The site on this target, a DUF2188 domain-containing protein from Pseudomonadota, poses a mixed chemical problem. A binder must cover nonpolar side chains on a loop and a neighbouring strand while accommodating exposed backbone groups and a helix bearing both positive and negative charges.

Target sequence: MPTEQIGQYEIEYSGVQLADGKEWTAHVAIFGPSHNPMHRNSIFPEQRISVEHTYPSQQEAEAEGRRFAMEKVEEHGR

Starting minibinder, 69 residues: SFRRLQEFYNDAWFEADSVEDMLRRYLEKARRAGFSKERALRVAARLAADLPEEVARELRRHIEEARRQ

This is the structural model for those sequences.
């Protein structure tokens, strides 16, 4: 499961294949800074994004997940 | 319109301090954009299926409360 540290945020993004064996869905989770090492500060719970869209490969679903997460961190984080 | 509500939903998560606060912010964004409360709640309920079960259960509880108001 790909993860990245972007400033004070940690992003997770993945592709999940649909039952048809052809289409992939994009999923994102985002965590903010936390003062408690025993739990993560979830600011965007893991969920499918762009739910009306599917992707032809795992790589493309992951890329969209990453793009979405970076955009949101830039818009809401500083 | 579904895409726009989805954008409000996503942004509300970043802004909120709790699941209850998230829903309140989402509904206000939807109201200001001219969506009915019923439609906004229906979309939120649909999107809740993609959340972790504990979070989804809490959000659905607040959705039900909001329907009664």

All structures and outcomes here are predictions, with no affinity measurements behind them. Mutations always belong to the binder, and the residues contacted belong to the target. Each candidate is made from the running best and compared with it.

## Candidate 1

The mutations are p.Tyr9Met, p.Asn10Gly and p.Asp50Thr. Tyr9 grazes target Gln47, Asn10 rests against Phe44 and Phe68, and Asp50 meets Arg48. Predicted binding is greatly reduced, and no reliable complex emerges. Glycine may both remove packing and loosen the binder's first helix.

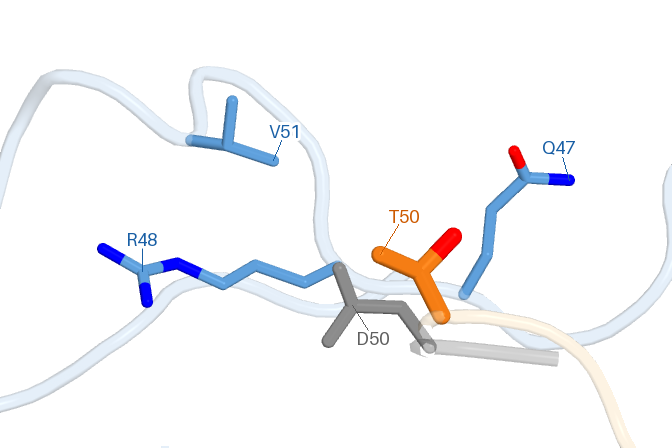
The p.Asp50Thr site, with the old side chain gray, the new one orange, and target Gln47, Arg48 and Val51 blue. The close-ups each come from a single predicted structure, whose polar contacts are dashed; the text goes by what most predictions agree on, which may be fewer bonds.

## Candidate 2

In helix 1, p.Phe2Lys and p.Trp13Phe replace the rings covering target Val51 and Glu52, and Phe44 and Pro45, respectively. The calculation strongly disfavors the pair. Phe13 keeps its partners, but Lys2 has no stable contact and binder Gln6 loses its hydrogen bond to the Val51 backbone, making position 2 the likelier cause.

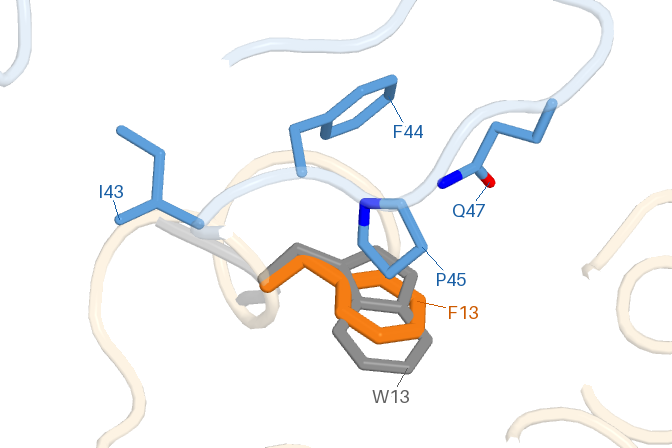
The p.Trp13Phe site beside target Phe44 and Pro45.

## Candidate 3

Here p.Phe14Leu changes a ring lying among target Ile30, Ile43, Lys72 and His76, while p.Leu47Thr alters helix 3's contact with Val51. Together they are predicted to diminish binding sharply. The Ile30 and Val51 contacts disappear, as do binder Gln6's bonds to the target backbone. New hydrogen bonds to target His76 and Gln47 apparently cannot compensate for the smaller side chains.

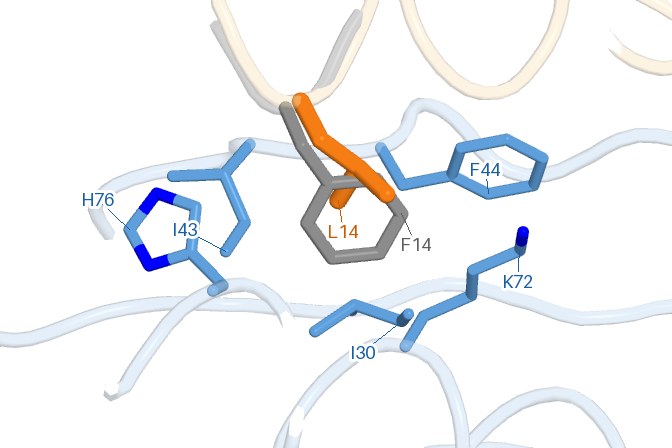
The p.Phe14Leu site among target Ile30, Ile43, Lys72 and His76.

## Candidate 4

This candidate combines p.Asp11Glu, p.Trp13Gly and p.Asp50Phe. Asp11 forms a salt bridge with target Lys72 and a hydrogen bond with His76, while Trp13 and Asp50 lie against the target loop. The set is predicted to be highly deleterious. No dependable pose results, plausibly because glycine leaves target Phe44 and Pro45 uncovered.

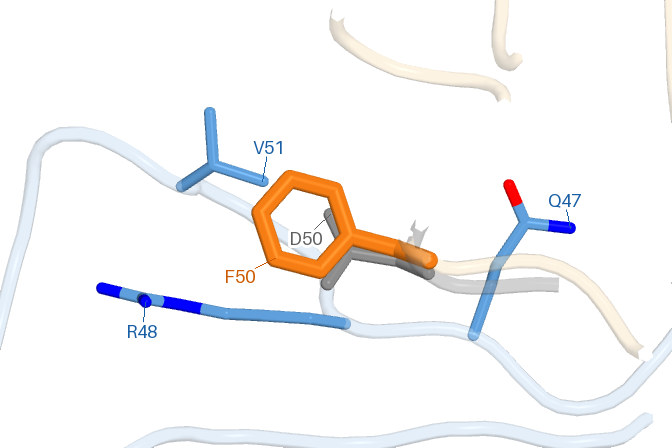
The p.Asp50Phe site near target Gln47, Arg48 and Val51.

## Candidate 5

With p.Asp11Ser, p.Leu51Ala and p.Val55Gly, the changes reach the partner of target Lys72, a loop leucine against Pro45 and Gln47, and a helix 4 valine brushing Pro45. Predicted binding is much reduced, and the binder's placement becomes uncertain. Loss of charge and of nonpolar bulk could both contribute.

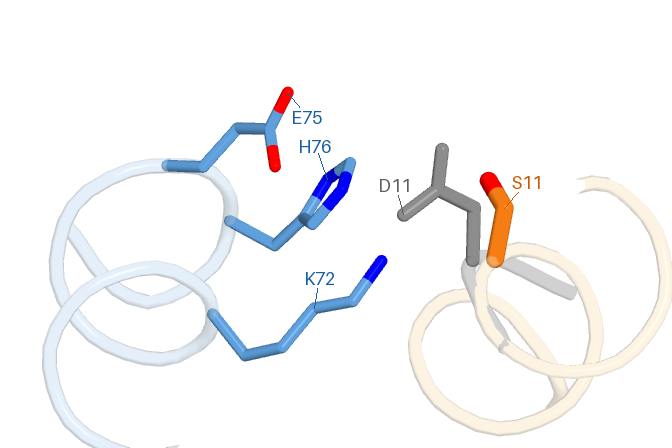
The p.Asp11Ser site facing target Lys72, Glu75 and His76.

## Candidate 6

Next, p.Phe2Leu, p.Phe14Tyr and p.Leu51Lys alter nonpolar contacts with target Val51, Ile30 and Pro45, respectively. The combination is heavily disfavored by the calculation and yields no trustworthy complex. Placing a hydroxyl or a charge against nonpolar surface may be costly.

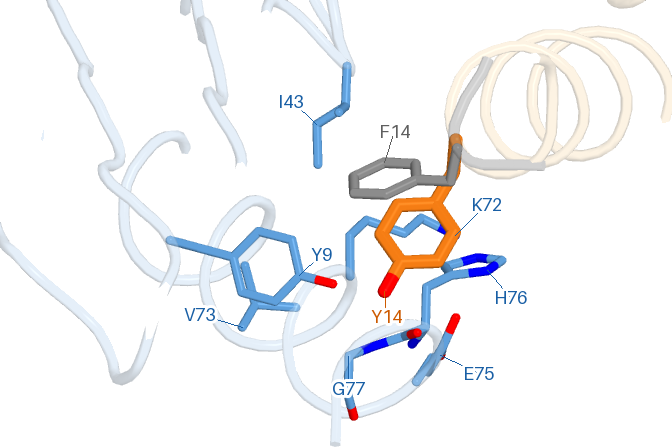
The p.Phe14Tyr variant laid onto the earlier pose, near target Ile43, Lys72 and His76.

## Candidate 7

The mutations p.Tyr9Asn, p.Trp13Asn and p.Asp50Leu all face the target loop, where the old residues skim Gln47, cover Phe44 and Pro45, and meet Arg48. They are predicted to diminish binding greatly. The pose is unresolved, perhaps because asparagine cannot replace tryptophan's broad face.

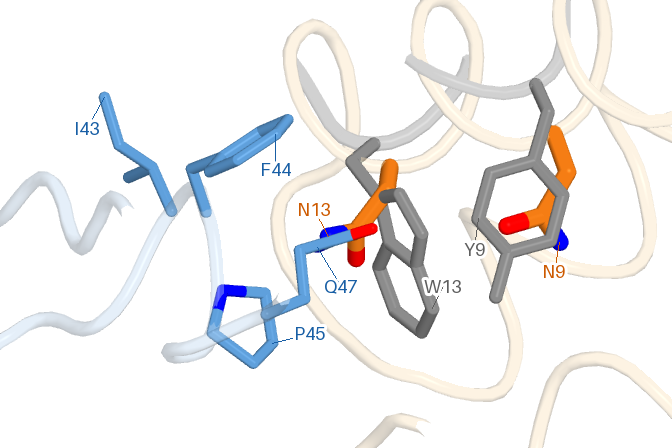
The p.Trp13Asn and p.Tyr9Asn sites beside target Phe44, Pro45 and Gln47.

## Candidate 8

Here p.Asp11Thr and p.Asp50Lys replace the acids beside target Lys72 and Arg48, and p.Pro52His changes a loop residue grazing Pro45 and Glu46. Predicted binding is severely reduced, with no convincing arrangement. A lost salt bridge and repulsion from Arg48 are plausible causes.

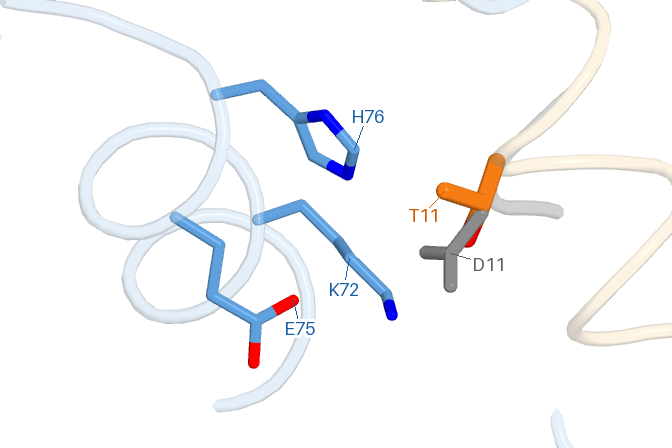
The p.Asp11Thr variant laid onto the earlier pose, facing target Lys72, Glu75 and His76.

## Candidate 9

This candidate carries p.Arg4Glu, p.Trp13Tyr and p.Asp50His. Arg4 has no persistent partner, Trp13 covers target Phe44 and Pro45, and Asp50 meets Arg48. The set is predicted to boost binding and becomes the running best. Tyr13 preserves the loop contacts, Glu4 remains unengaged, and His50 reaches both Arg48 and Val51. That extra packing may help, though no mutation is isolated.

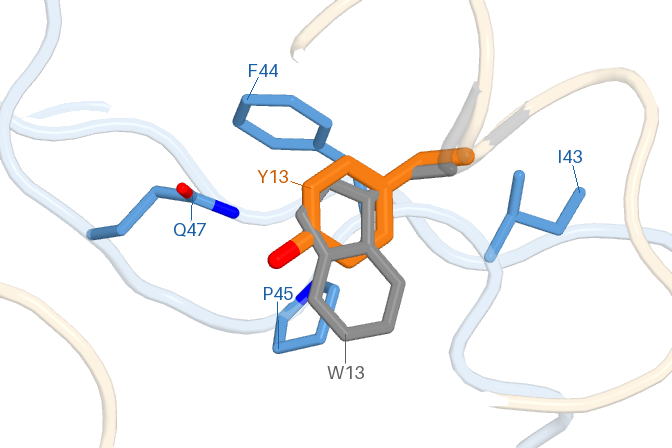
The p.Trp13Tyr site beside target Phe44 and Pro45.

## Candidate 10

Along helix 1 come p.Gln6Ile, p.Glu7Trp and p.Tyr13Ser. In the running best, Gln6 bonds to the backbone of target Val51, Glu7 pairs with Lys72, and Tyr13 covers Phe44 and Pro45. The changes are predicted to be strongly deleterious. No reliable pose remains, probably because the replacements cannot supply the same hydrogen bond, charge or ring.

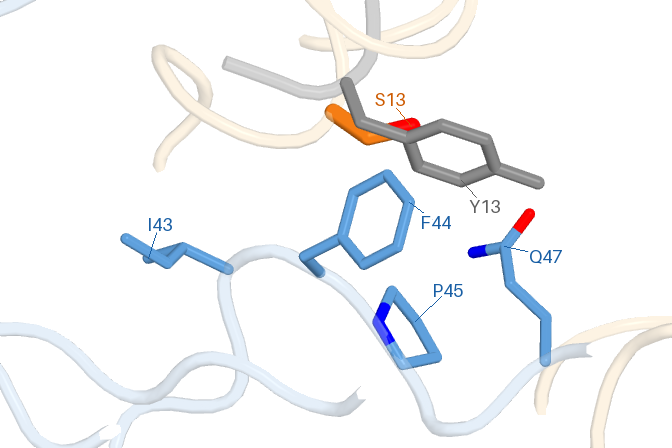
The p.Tyr13Ser site beside target Phe44 and Pro45.

## Candidate 11

The mutations p.Phe2Glu, p.Tyr13Trp and p.His50Asn alter contacts with the target strand at Val51 and Glu52, the loop at Phe44 and Pro45, and the stretch at Arg48 and Val51. Predicted binding is greatly reduced. Trp13 holds the loop, but Glu2 disengages and Asn50 retains only Arg48. Uncovering Val51 and bringing an acid near Glu52 may explain this.

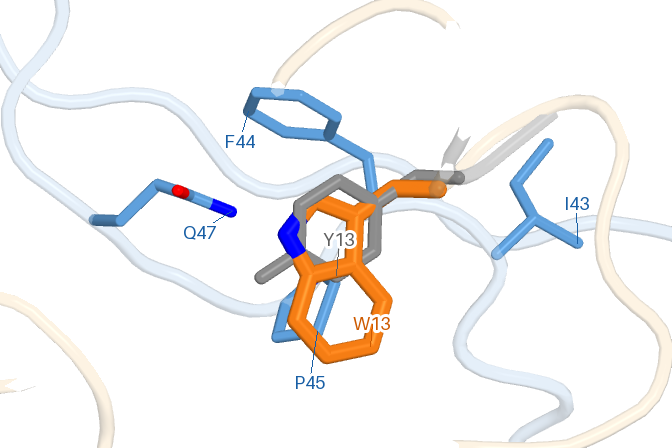
The p.Tyr13Trp site beside target Phe44 and Pro45.

## Candidate 12

Here p.Tyr9Thr, p.Tyr13Phe and p.Pro52Tyr change the ring on target Phe44 and Pro45 and two residues that only brush that loop. The calculation strongly disfavors them and finds no clear pose. The old contacts do not readily explain so large an effect.

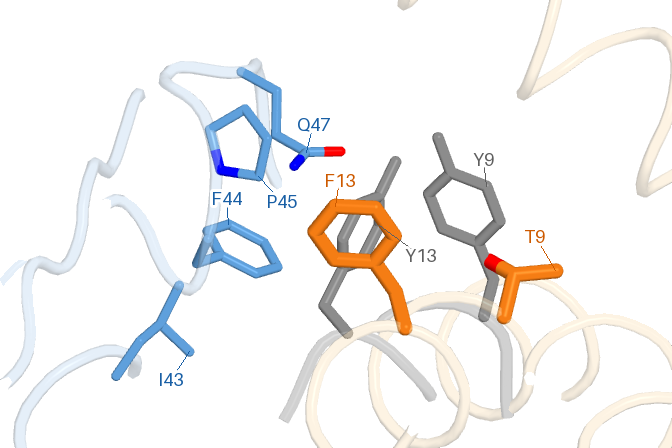
The p.Tyr13Phe and p.Tyr9Thr mutations laid onto the earlier pose, near target Phe44, Pro45 and Gln47.

## Candidate 13

The pair p.Tyr9Phe and p.Tyr13Trp replaces one tyrosine skimming target Gln47 and another covering Phe44 and Pro45. Predicted binding is improved, and both enter the running best. Phe9 stays peripheral, while Trp13 adds a hydrogen bond to Gln47. Binder Gln6 gains a bond to the Arg48 backbone, and Pro52 takes over from Leu51 against Pro45. A closer fit to the loop may be responsible, but neither mutation can be credited alone.

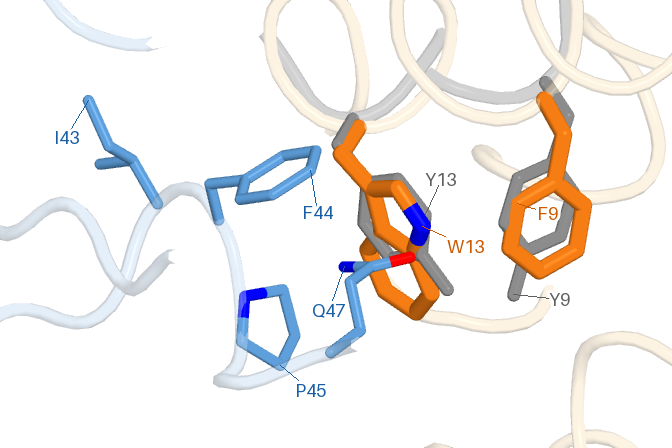
The p.Tyr13Trp and p.Tyr9Phe sites beside target Phe44, Pro45 and Gln47.

## Candidate 14

With p.Gln6Glu and p.Leu51Met, the changes fall on an amide bonded to the target backbone at Arg48 and Val51 and a leucine against Gln47. They are predicted to be neutral and are not carried forward. Glu6 bonds to the backbone at Ser50 and Val51, Met51 adds Pro45, and binder His50 gains a backbone bond with Arg48. These gains may be offset as Trp13 loses its Gln47 bond and Pro52 its Pro45 contact.

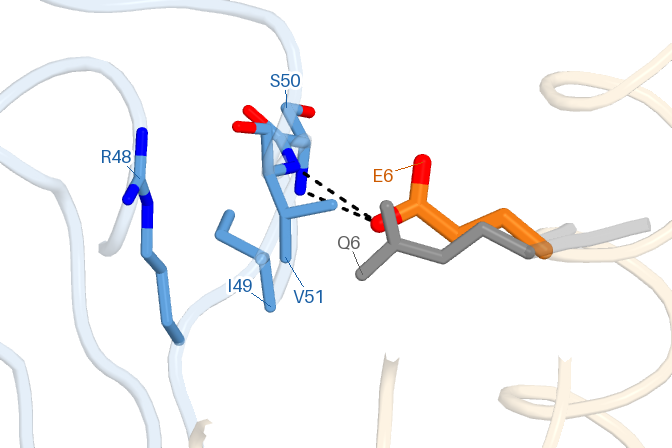
The p.Gln6Glu site along target Arg48, Ile49, Ser50 and Val51.

## Candidate 15

Next, p.Phe9Tyr restores a hydroxyl near target Gln47, and p.Phe14Asp replaces the ring among Ile30, Ile43, Phe44, Lys72 and His76. The pair is predicted to diminish binding sharply, leaving no credible complex. Since earlier designs accommodate binder Tyr9, the small acid in a largely nonpolar pocket is the likelier cause.

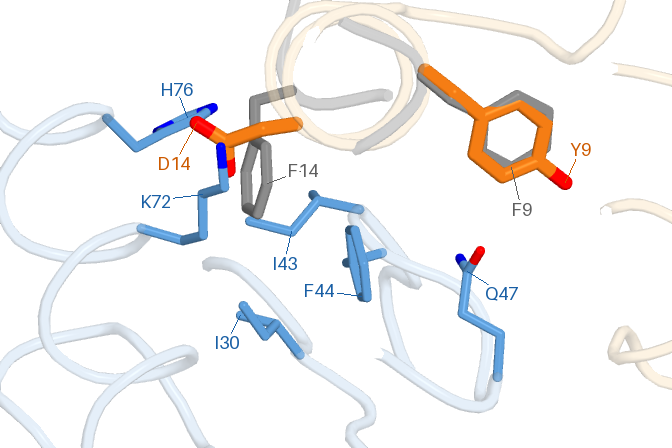
The p.Phe14Asp and p.Phe9Tyr sites with target Ile30, Ile43, Phe44 and Gln47.

## Candidate 16

The mutations p.Gln6Asp, p.Trp13Ser and p.His50Lys affect the bonds to the target backbone, the cover over Phe44 and Pro45, and the contact with Arg48 and Val51. Predicted binding is much reduced, and placement is uncertain. Aspartate and serine may be too short, and lysine may repel Arg48.

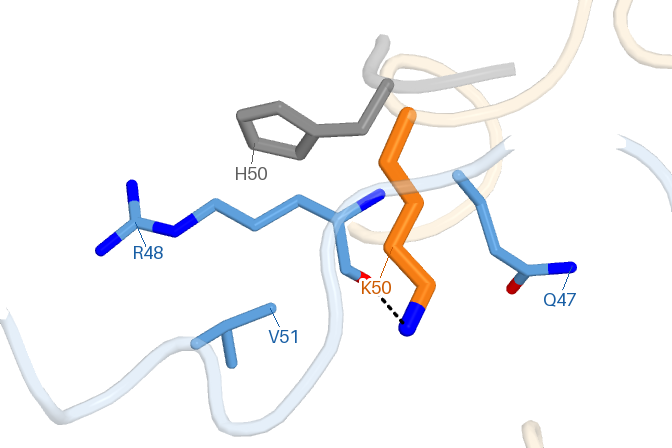
The p.His50Lys site near target Gln47, Arg48 and Val51.

## Candidate 17

Here p.Phe2His, p.Asp11His and p.Phe14Ile replace partners of target Val51, Lys72 and Ile30, respectively. The set is predicted to be highly deleterious. His2 makes no lasting contact, His11 trades the salt bridge and His76 contacts for a hydrogen bond to Glu75, and Ile14 reaches only Lys72 and His76. Helix 1 appears to lose its grip at both ends.

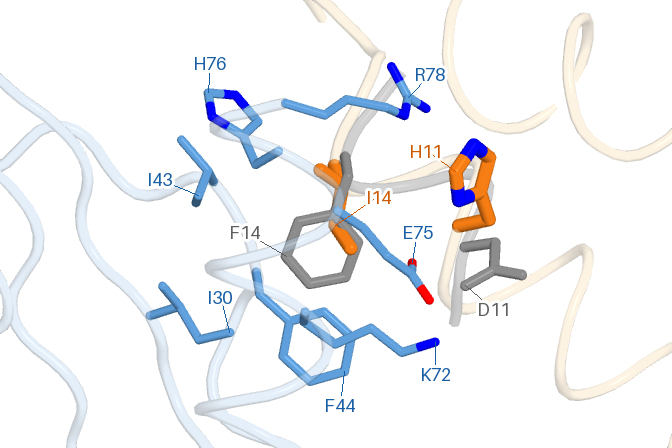
The p.Phe14Ile and p.Asp11His sites with target Ile30, Lys72, Glu75 and His76.

## Candidate 18

This candidate combines p.Phe9Leu, p.Asp11Asn and p.Phe14Tyr, at residues that graze target Gln47, pair with Lys72 and fill the Ile30 pocket. It is strongly disfavored by the calculation, with no dependable pose. The lost charge or the added hydroxyl may matter despite the similar shapes.

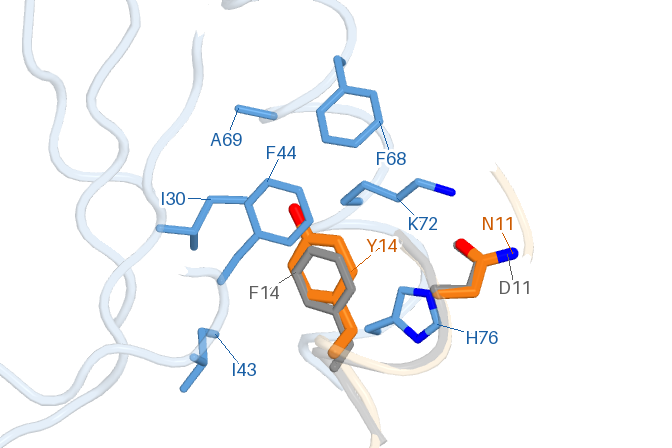
The p.Phe14Tyr and p.Asp11Asn mutations laid onto the earlier pose, near target Ile30, Phe44, Lys72 and His76.

## Candidate 19

The mutations p.Phe2Lys, p.Gln6Tyr and p.Phe14Asn change the ring on target Val51 and Glu52, the amide bonded to its backbone, and the ring beside Ile30. Predicted binding is severely reduced. No reliable complex forms in the calculation, plausibly because both nonpolar anchors become polar.

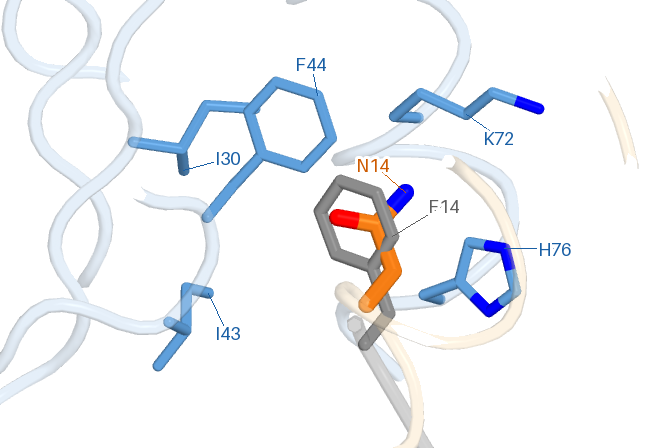
The p.Phe14Asn variant laid onto the earlier pose, among target Ile30, Ile43, Phe44 and His76.

## The resulting design

Candidate 13 is the overall best, with predicted binding greatly improved over the start. It carries p.Arg4Glu, p.Tyr9Phe and p.Asp50His, with position 13 back to tryptophan.

Final sequence: SFRELQEFFNDAWFEADSVEDMLRRYLEKARRAGFSKERALRVAARLAAHLPEEVARELRRHIEEARRQ

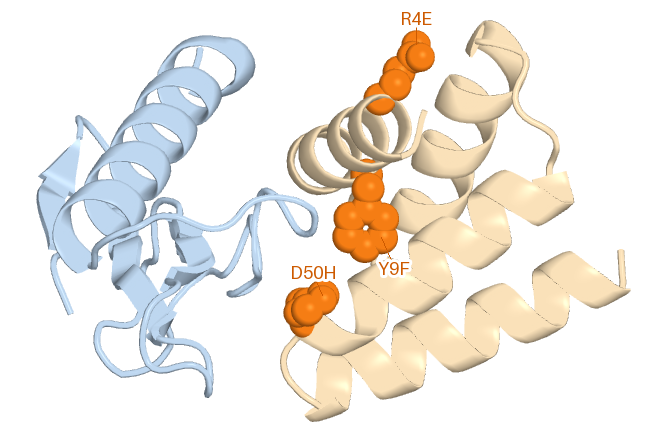
The final complex, with the target pale blue, the binder pale orange and side chains that differ from the start as orange spheres.

The predictions favor an interface carried by the binder's first helix. Phe2 covers target Val51, a large aromatic at position 13 (tryptophan or tyrosine) covers Phe44 and Pro45, and Phe14 fills the pocket beside Ile30 and Ile43. Between these rings, glutamine or glutamate at position 6 bonds to the target backbone, Asn10 fits against Phe44 and Phe68, and Asp11 engages Lys72 and His76. Binder Leu47 and His50 add cover over target Val51, while nonpolar residues at binder positions 51 and 52 meet the target loop.

The calculation disfavors candidates that make the aromatic anchors small or polar, put tyrosine at position 14, replace Asp11, introduce glycine into helices, or place lysine at binder position 50 or 51. Because every candidate combines mutations, each of these preferences remains an inference.